# Editing a nanobody against a FeoC like transcriptional regulator

The target was the FeoC like transcriptional regulator from Chromatiaceae.

Target sequence: MLADVRAYLRERPLASLQDIALHLKVPPEVAQELCAVWVRKGRAERIDCASGCANCQLCQGPPAELYRWRD

Starting nanobody, numbered sequentially along the chain: EVQLLESGGGLVQPGGSLRLSCAASGRTISKYIMAWFRQAPGKERELVSEIEPNGKTDYADSVKGRFTISRDNSKNTLYLQMNSLKPEDTAVYYCNALQVRGGRTTQYWGQGTLVTVSS

All structures and outcomes here were computed, and none came from a binding measurement.

Step 1. Against the starting design, G103Q was predicted to tie on binding. Gly103, in the binder's CDR3, had offered only a backbone hydrogen bond to target Ser16. Glutamine kept it, lay against target Gln18 and Ala64, and bonded to the backbone of target Pro63. However, binder Val100 lost its backbone pairing with target Gln60, which may have offset these gains. The starting design remained the incumbent.

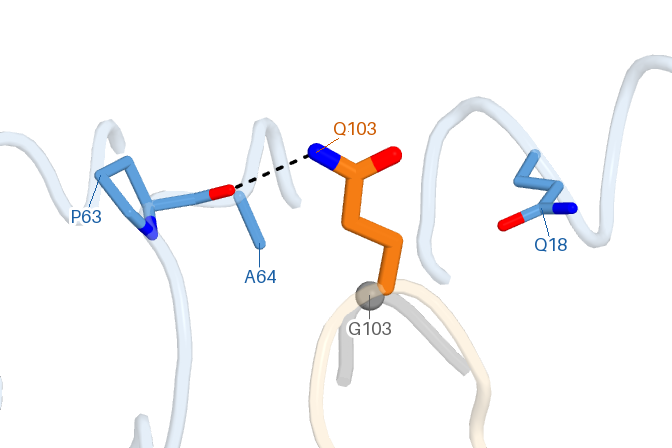
G103Q beside target Gln18, Pro63 and Ala64, with the old side chain gray, the new one orange and target residues blue. In every panel, a dashed line is a polar contact in that particular model; the description keeps to bonds found in a majority of the models.

Step 2. The interaction made by the D58I/G103Q variant gained predicted strength over the incumbent. In CDR2, binder Asp58 had only grazed target Arg70, whereas isoleucine rested on target Arg68, a strand residue whose long side chain offers nonpolar surface as well as charge. Gln103 made the same contacts as before. Since G103Q alone had tied, D58I probably made the difference, though it may have needed its partner. Both edits were carried forward.

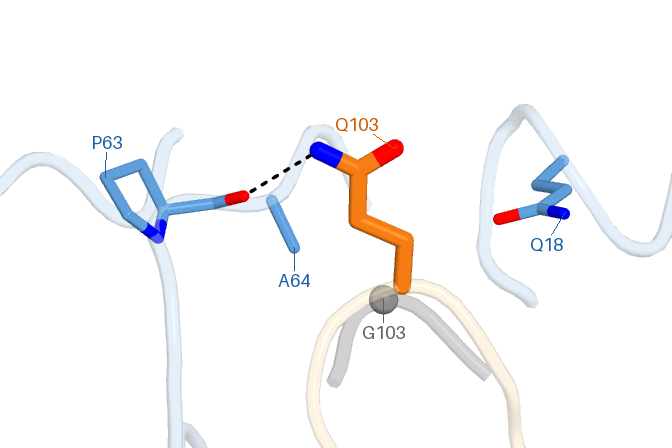
G103Q, one edit of the pair, with target Gln18, Pro63 and Ala64.

Step 3. The sequence containing K31G/I33L was predicted to bind the target more tightly. In the binder's CDR1, Lys31 had made a backbone hydrogen bond to target Gln60, while glycine only brushed target Gln57. Leu33 kept isoleucine's hold on the nonpolar target loop residues Pro13 and Leu14 but left target Leu58, which binder Pro53 now contacted. Other contacts came and went, and neither edit could be credited separately. This variant became the incumbent.

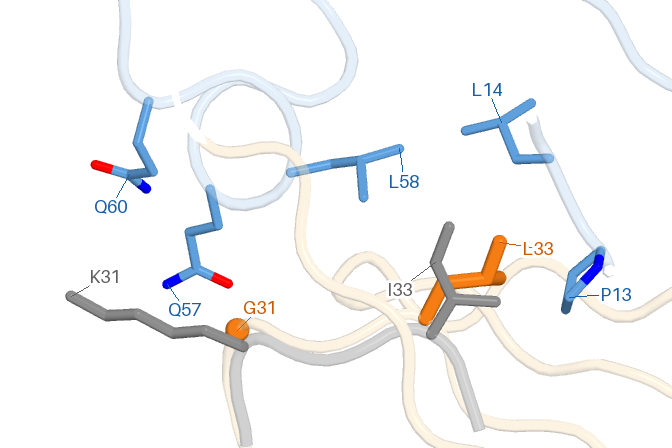
K31G/I33L with target Pro13, Leu14, Gln57, Leu58 and Gln60.

Step 4. The binder was modified through L98M/G102V, and its predicted affinity fell sharply. In CDR3, Met98 retained leucine's contacts with target Pro13 and Leu14 and added target Arg12. Val102 leaned on target Pro62, which glycine had scarcely reached. Binder Pro53 lost target Leu58, but the contacts gained elsewhere left so large a drop unexplained. One possibility was that the loop needed glycine's backbone freedom. The pair was discarded.

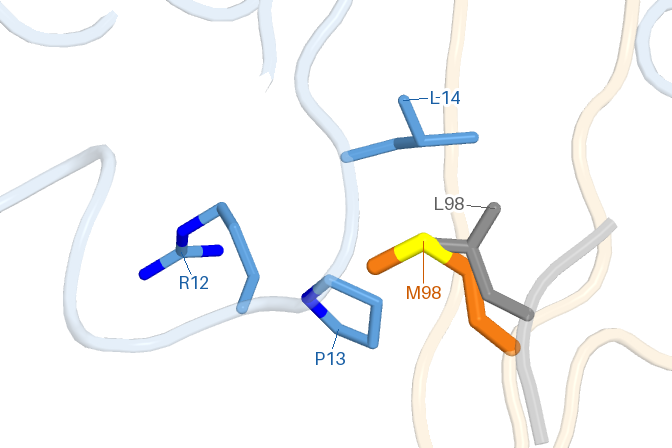
L98M with target Arg12, Pro13 and Leu14.

Step 5. According to the structural model, L33V/P53T greatly decreased binding. The shorter valine in CDR1 fell almost out of reach of target Pro13 and Leu14. In CDR2, proline had sat against target Gln57 and Leu58, while threonine only skimmed the latter. Nonpolar packing thus thinned at both sites, a plausible cause that could not be assigned to either edit alone. The incumbent stayed.

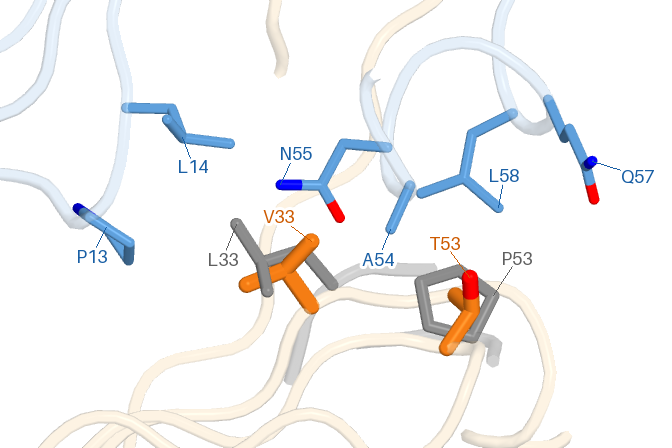
L33V/P53T near target Pro13, Leu14, Gln57 and Leu58.

Step 6. Against the incumbent, L98T/R104F likely tied on binding. In CDR3, Thr98 gave up most of leucine's contact with target Pro13 and Leu14. Binder Arg104 had lain along a target helix, touching Gln18 and Leu22 and forming a salt bridge with Asp19; phenylalanine covered Gln18 and Asp19 without a charge. New contacts, including binder Glu50 on target Pro13, may have compensated. Neither edit was kept.

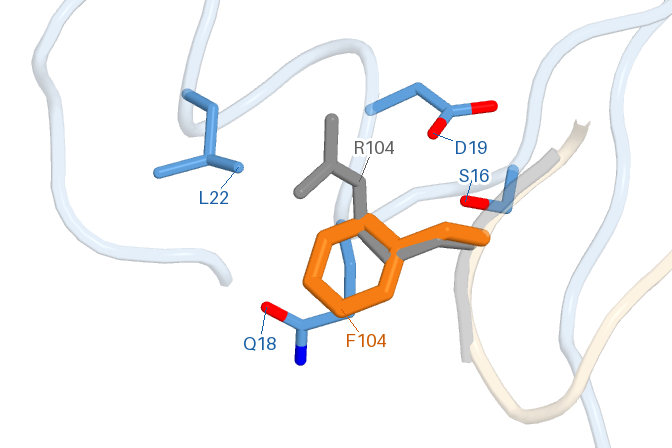
R104F with target Ser16, Gln18, Asp19 and Leu22.

Step 7. The interaction made by the R104K variant lost much of its predicted strength. Lysine preserved the positive charge yet found no stable contact with the target, and neighboring binder residues Val100, Gln103 and Thr105 also lost contacts. Given the tie with phenylalanine present, the target helix seemed to favor a broad, flat group over charge alone. Arg104 was retained.

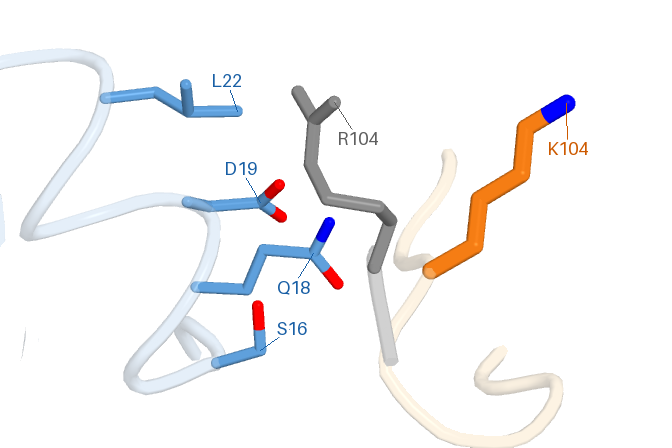
R104K with target Ser16, Gln18, Asp19 and Leu22.

Step 8. The sequence containing V100A/Q107E was predicted to bind far more loosely. In CDR3, Val100 had packed against target Leu58 and Leu66; alanine lost both and paired with the backbone of target Gln60 instead. Glu107 turned a faint contact into a salt bridge with target Arg12. Binder Pro53 and Ile58 also lost packing, so the new polar bonds apparently could not pay for the missing nonpolar surface. Both edits were dropped.

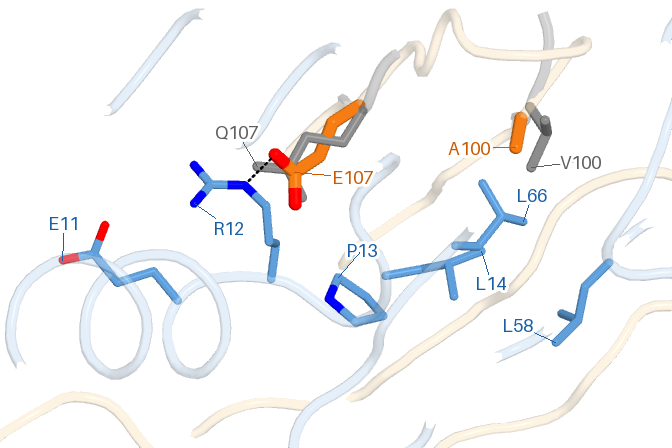
V100A/Q107E with target Arg12, Leu58, Leu66 and nearby residues.

Step 9. With G31S/E52P, the binder's predicted affinity held steady. Ser31 in CDR1, like glycine, stayed at the fringe of the interface. Pro52 in CDR2 gave up glutamate's salt bridge with target Arg68 and made no lasting contact. That bridge may have been worth little, or its loss may have been balanced as binder Lys56 ceased to crowd the like charge of target Arg68. The incumbent was unchanged.

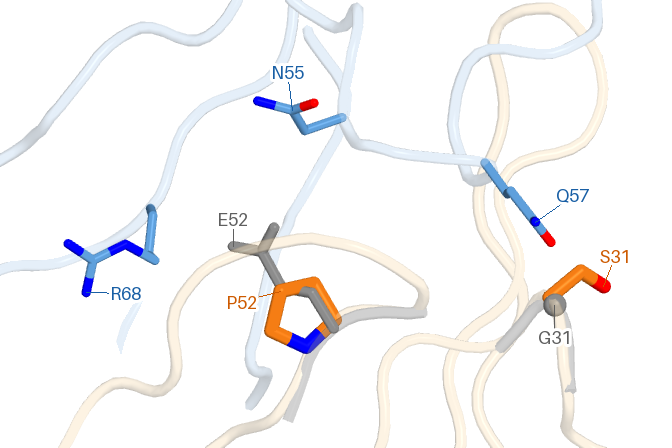
G31S/E52P with target Asn55, Gln57 and Arg68.

Step 10. According to the structural model, T105H severely decreased binding. Thr105, in the binder's CDR3, had nestled against target Ala15 and hydrogen bonded to target Asp19 through both backbone and side chain. With histidine, the complex could not be modelled reliably, so its contacts were unknown. The ring was perhaps too bulky for a site suited to a small hydroxyl-bearing residue. Threonine stayed.

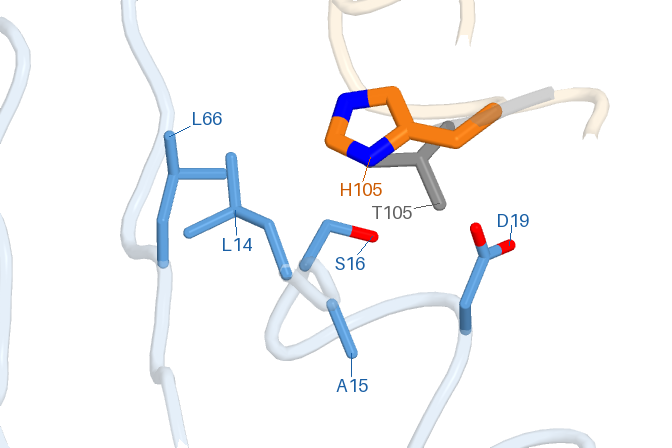
T105H with target Leu14, Ala15, Ser16, Asp19 and Leu66.

Step 11. Against the incumbent, E50Q/Q103M was predicted to tie. Neutral Gln50 in CDR2 lost the salt bridge with target Arg68. Met103 in CDR3 kept the backbone bond to target Ser16 and the packing on target Gln18, but lost target Pro63 and Ala64. The surrendered contacts therefore looked dispensable in this background. Neither edit was adopted.

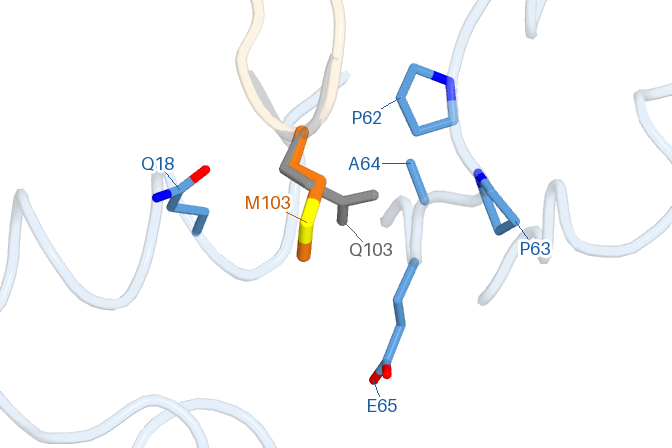
Q103M with target Gln18, Pro62, Pro63, Ala64 and Glu65.

Step 12. The interaction made by the L33I/R104G variant was computed to be much weaker than the incumbent's. Binder Ile33 held target Pro13 and Leu14 and regained target Leu58, which binder Pro53 released. Gly104 had no side chain to lay along target Gln18, Asp19 and Leu22. That loss was the likelier cause, in keeping with step 7, although the edits were not separated. The variant was set aside.

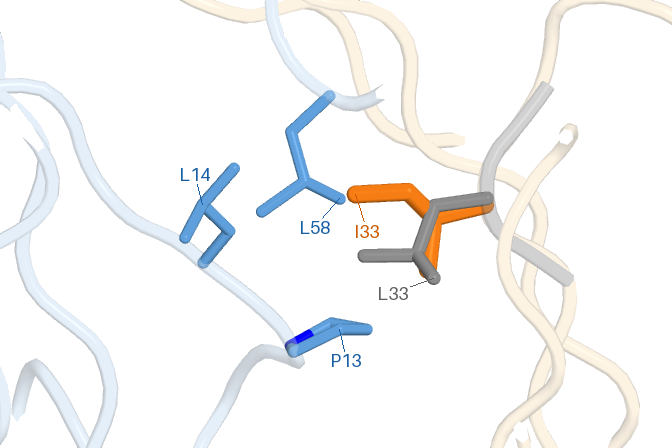
L33I with target Pro13, Leu14 and Leu58.

Step 13. The sequence containing E52Y was predicted to bind more tightly. This CDR2 edit exchanged the salt bridge with target Arg68 for aromatic packing on target Leu58, and binder Lys56 no longer lay close to that arginine. The proline variant of step 9 had shed the same charge interactions and only tied, which suggested that covering the leucine supplied the gain. The tyrosine variant became the incumbent.

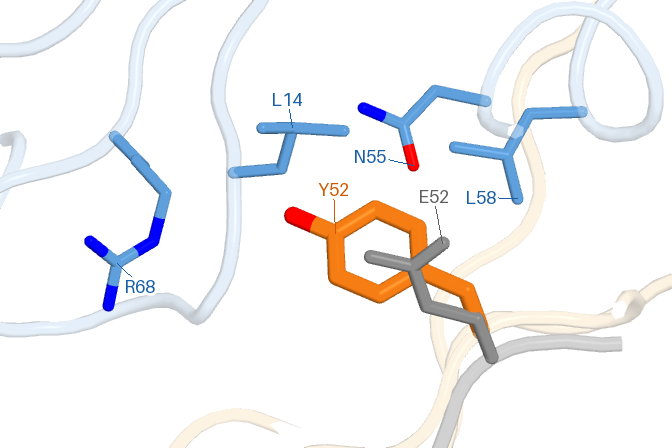
E52Y with target Leu14, Asn55, Leu58 and Arg68.

Step 14. The binder was modified through R104F alone, and its predicted affinity held steady. The ring again lay on target Gln18 and Asp19, giving up arginine's salt bridge and its reach to target Leu22. This isolated edit supported the inference that flat packing could substitute for charge here. Arg104 remained.

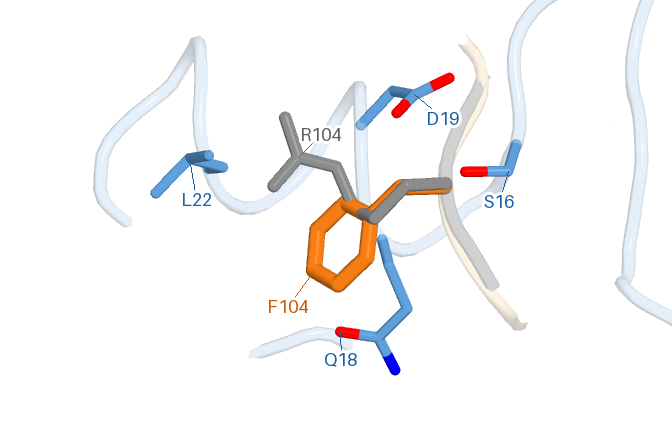
R104F with target Ser16, Gln18, Asp19 and Leu22.

Step 15. In the structural model, E50D left binding essentially unaffected. The shorter acid in CDR2 still bridged to target Arg68, which also gained a hydrogen bond with binder Tyr52. Meanwhile, binder Gln103 and Thr105 lost some contact. Side-chain length seemed to matter little here, and Glu50 was kept.

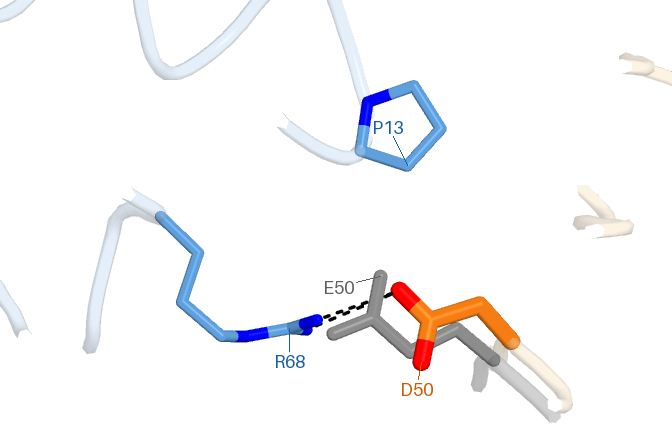
E50D with target Pro13 and Arg68.

Step 16. Against the incumbent, N54T/R104F likely tied on binding. In CDR2, Asn54 had made a backbone hydrogen bond to target Gln57, whereas threonine rested on target Cys56 and Gln57. Binder Phe104 repeated its contacts from step 14. Each position traded a polar interaction for packing, with no evident profit, and the incumbent stood.

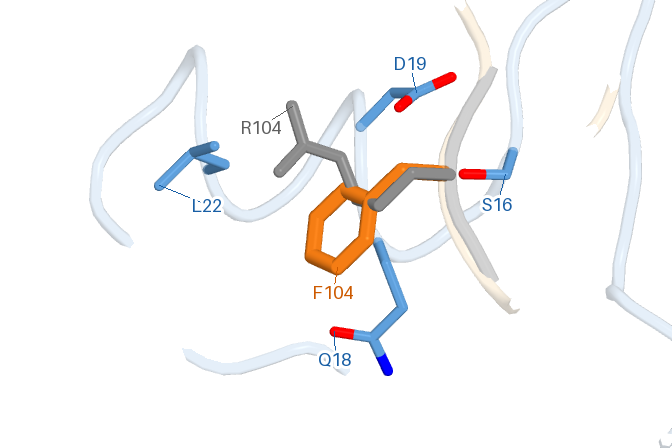
R104F, one edit of the pair, with target Ser16, Gln18, Asp19 and Leu22.

Step 17. The interaction made by the N54T variant kept the incumbent's predicted strength. Binder Thr54 again contacted target Cys56 and Gln57, and binder Leu33 picked up target Leu58. The added packing appeared to be worth about as much as the lost hydrogen bond, so the edit was not kept.

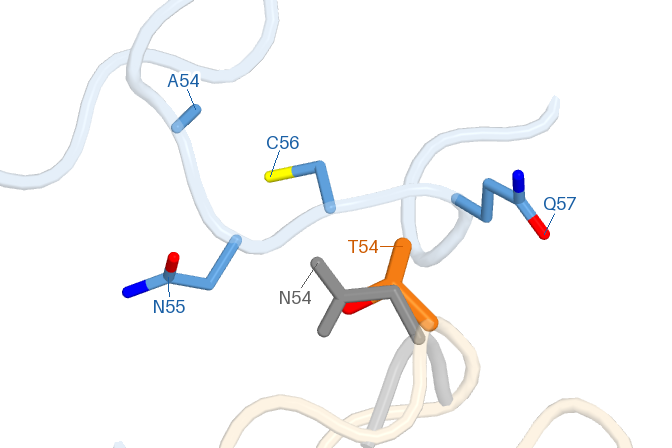
N54T with target Ala54, Asn55, Cys56 and Gln57.

Step 18. The sequence containing E50D/N54T was predicted to bind about as tightly as the incumbent. Binder Asp50 and Tyr52 engaged target Arg68, while binder Thr54 lay on target Cys56 and Gln57. These CDR2 edits had each been neutral alone and showed no cooperation together. Neither was carried forward.

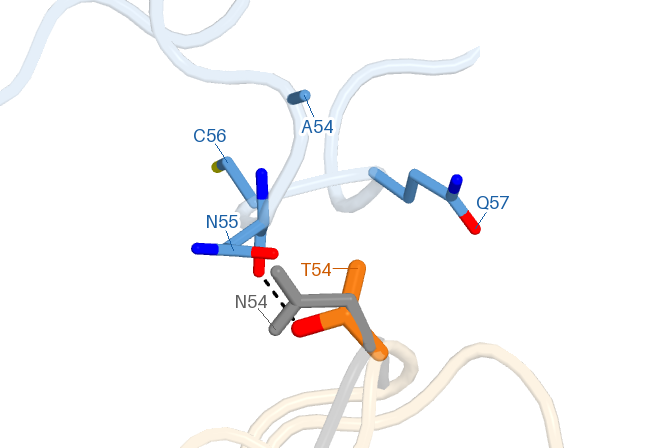
N54T, one edit of the pair, with target Ala54, Asn55, Cys56 and Gln57.

Step 19. With Y32F/N54T, the binder's predicted affinity stayed level. Residue 32 in CDR1 only brushed target Leu58 with or without its hydroxyl, suggesting a peripheral role. Binder Thr54 again replaced the backbone bond to target Gln57 with packing. The incumbent was retained.

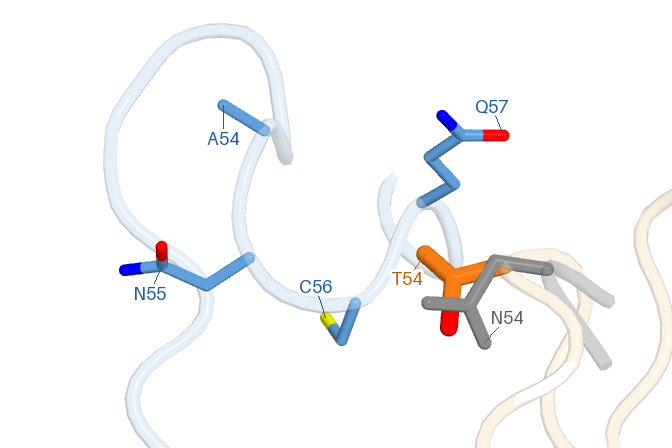
N54T near target Ala54, Asn55, Cys56 and Gln57.

The best design overall came from step 13 and carried K31G/I33L/E52Y/D58I/G103Q. It had a confidently modelled interface and was predicted to bind far better than the start.

Final sequence: EVQLLESGGGLVQPGGSLRLSCAASGRTISGYLMAWFRQAPGKERELVSEIYPNGKTIYADSVKGRFTISRDNSKNTLYLQMNSLKPEDTAVYYCNALQVRGQRTTQYWGQGTLVTVSS

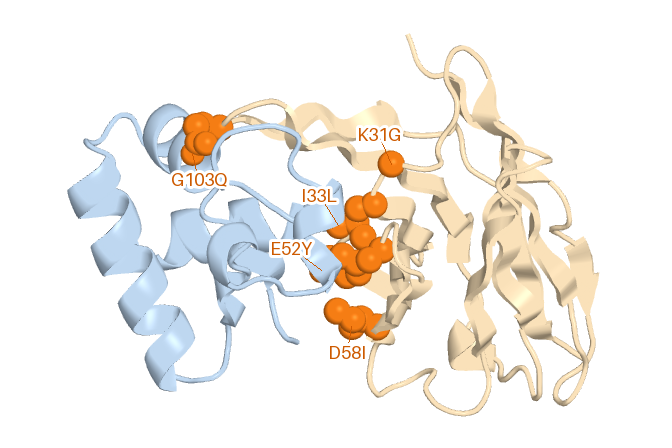
The whole final complex, with the target pale blue, the binder pale orange and side chains that differ from the start as orange spheres.

The predictions favored broad nonpolar coverage of this target. Binder Leu33, Ala35, Phe37 and Leu98 gathered around target Pro13, while binder Tyr52, Pro53 and Val100 covered target Leu58. Target Arg68 was well served by packing from binder Ile58, and its salt bridges appeared dispensable. Along the target helix bearing Gln18 and Asp19, the models favored a large, flat side chain at binder position 104, either arginine or phenylalanine, beside a small, hydrogen-bonding Thr105. Binder positions 31, 32, 50, 54 and 103 tolerated the alternatives tried.

The clearest things to avoid were lysine at binder position 104 and histidine at 105. The predictions also disfavored L33V/P53T, V100A/Q107E, L33I/R104G and L98M/G102V, though only as pairs. Overall, they favored preserving close packing on the target's prolines and leucines over adding charge.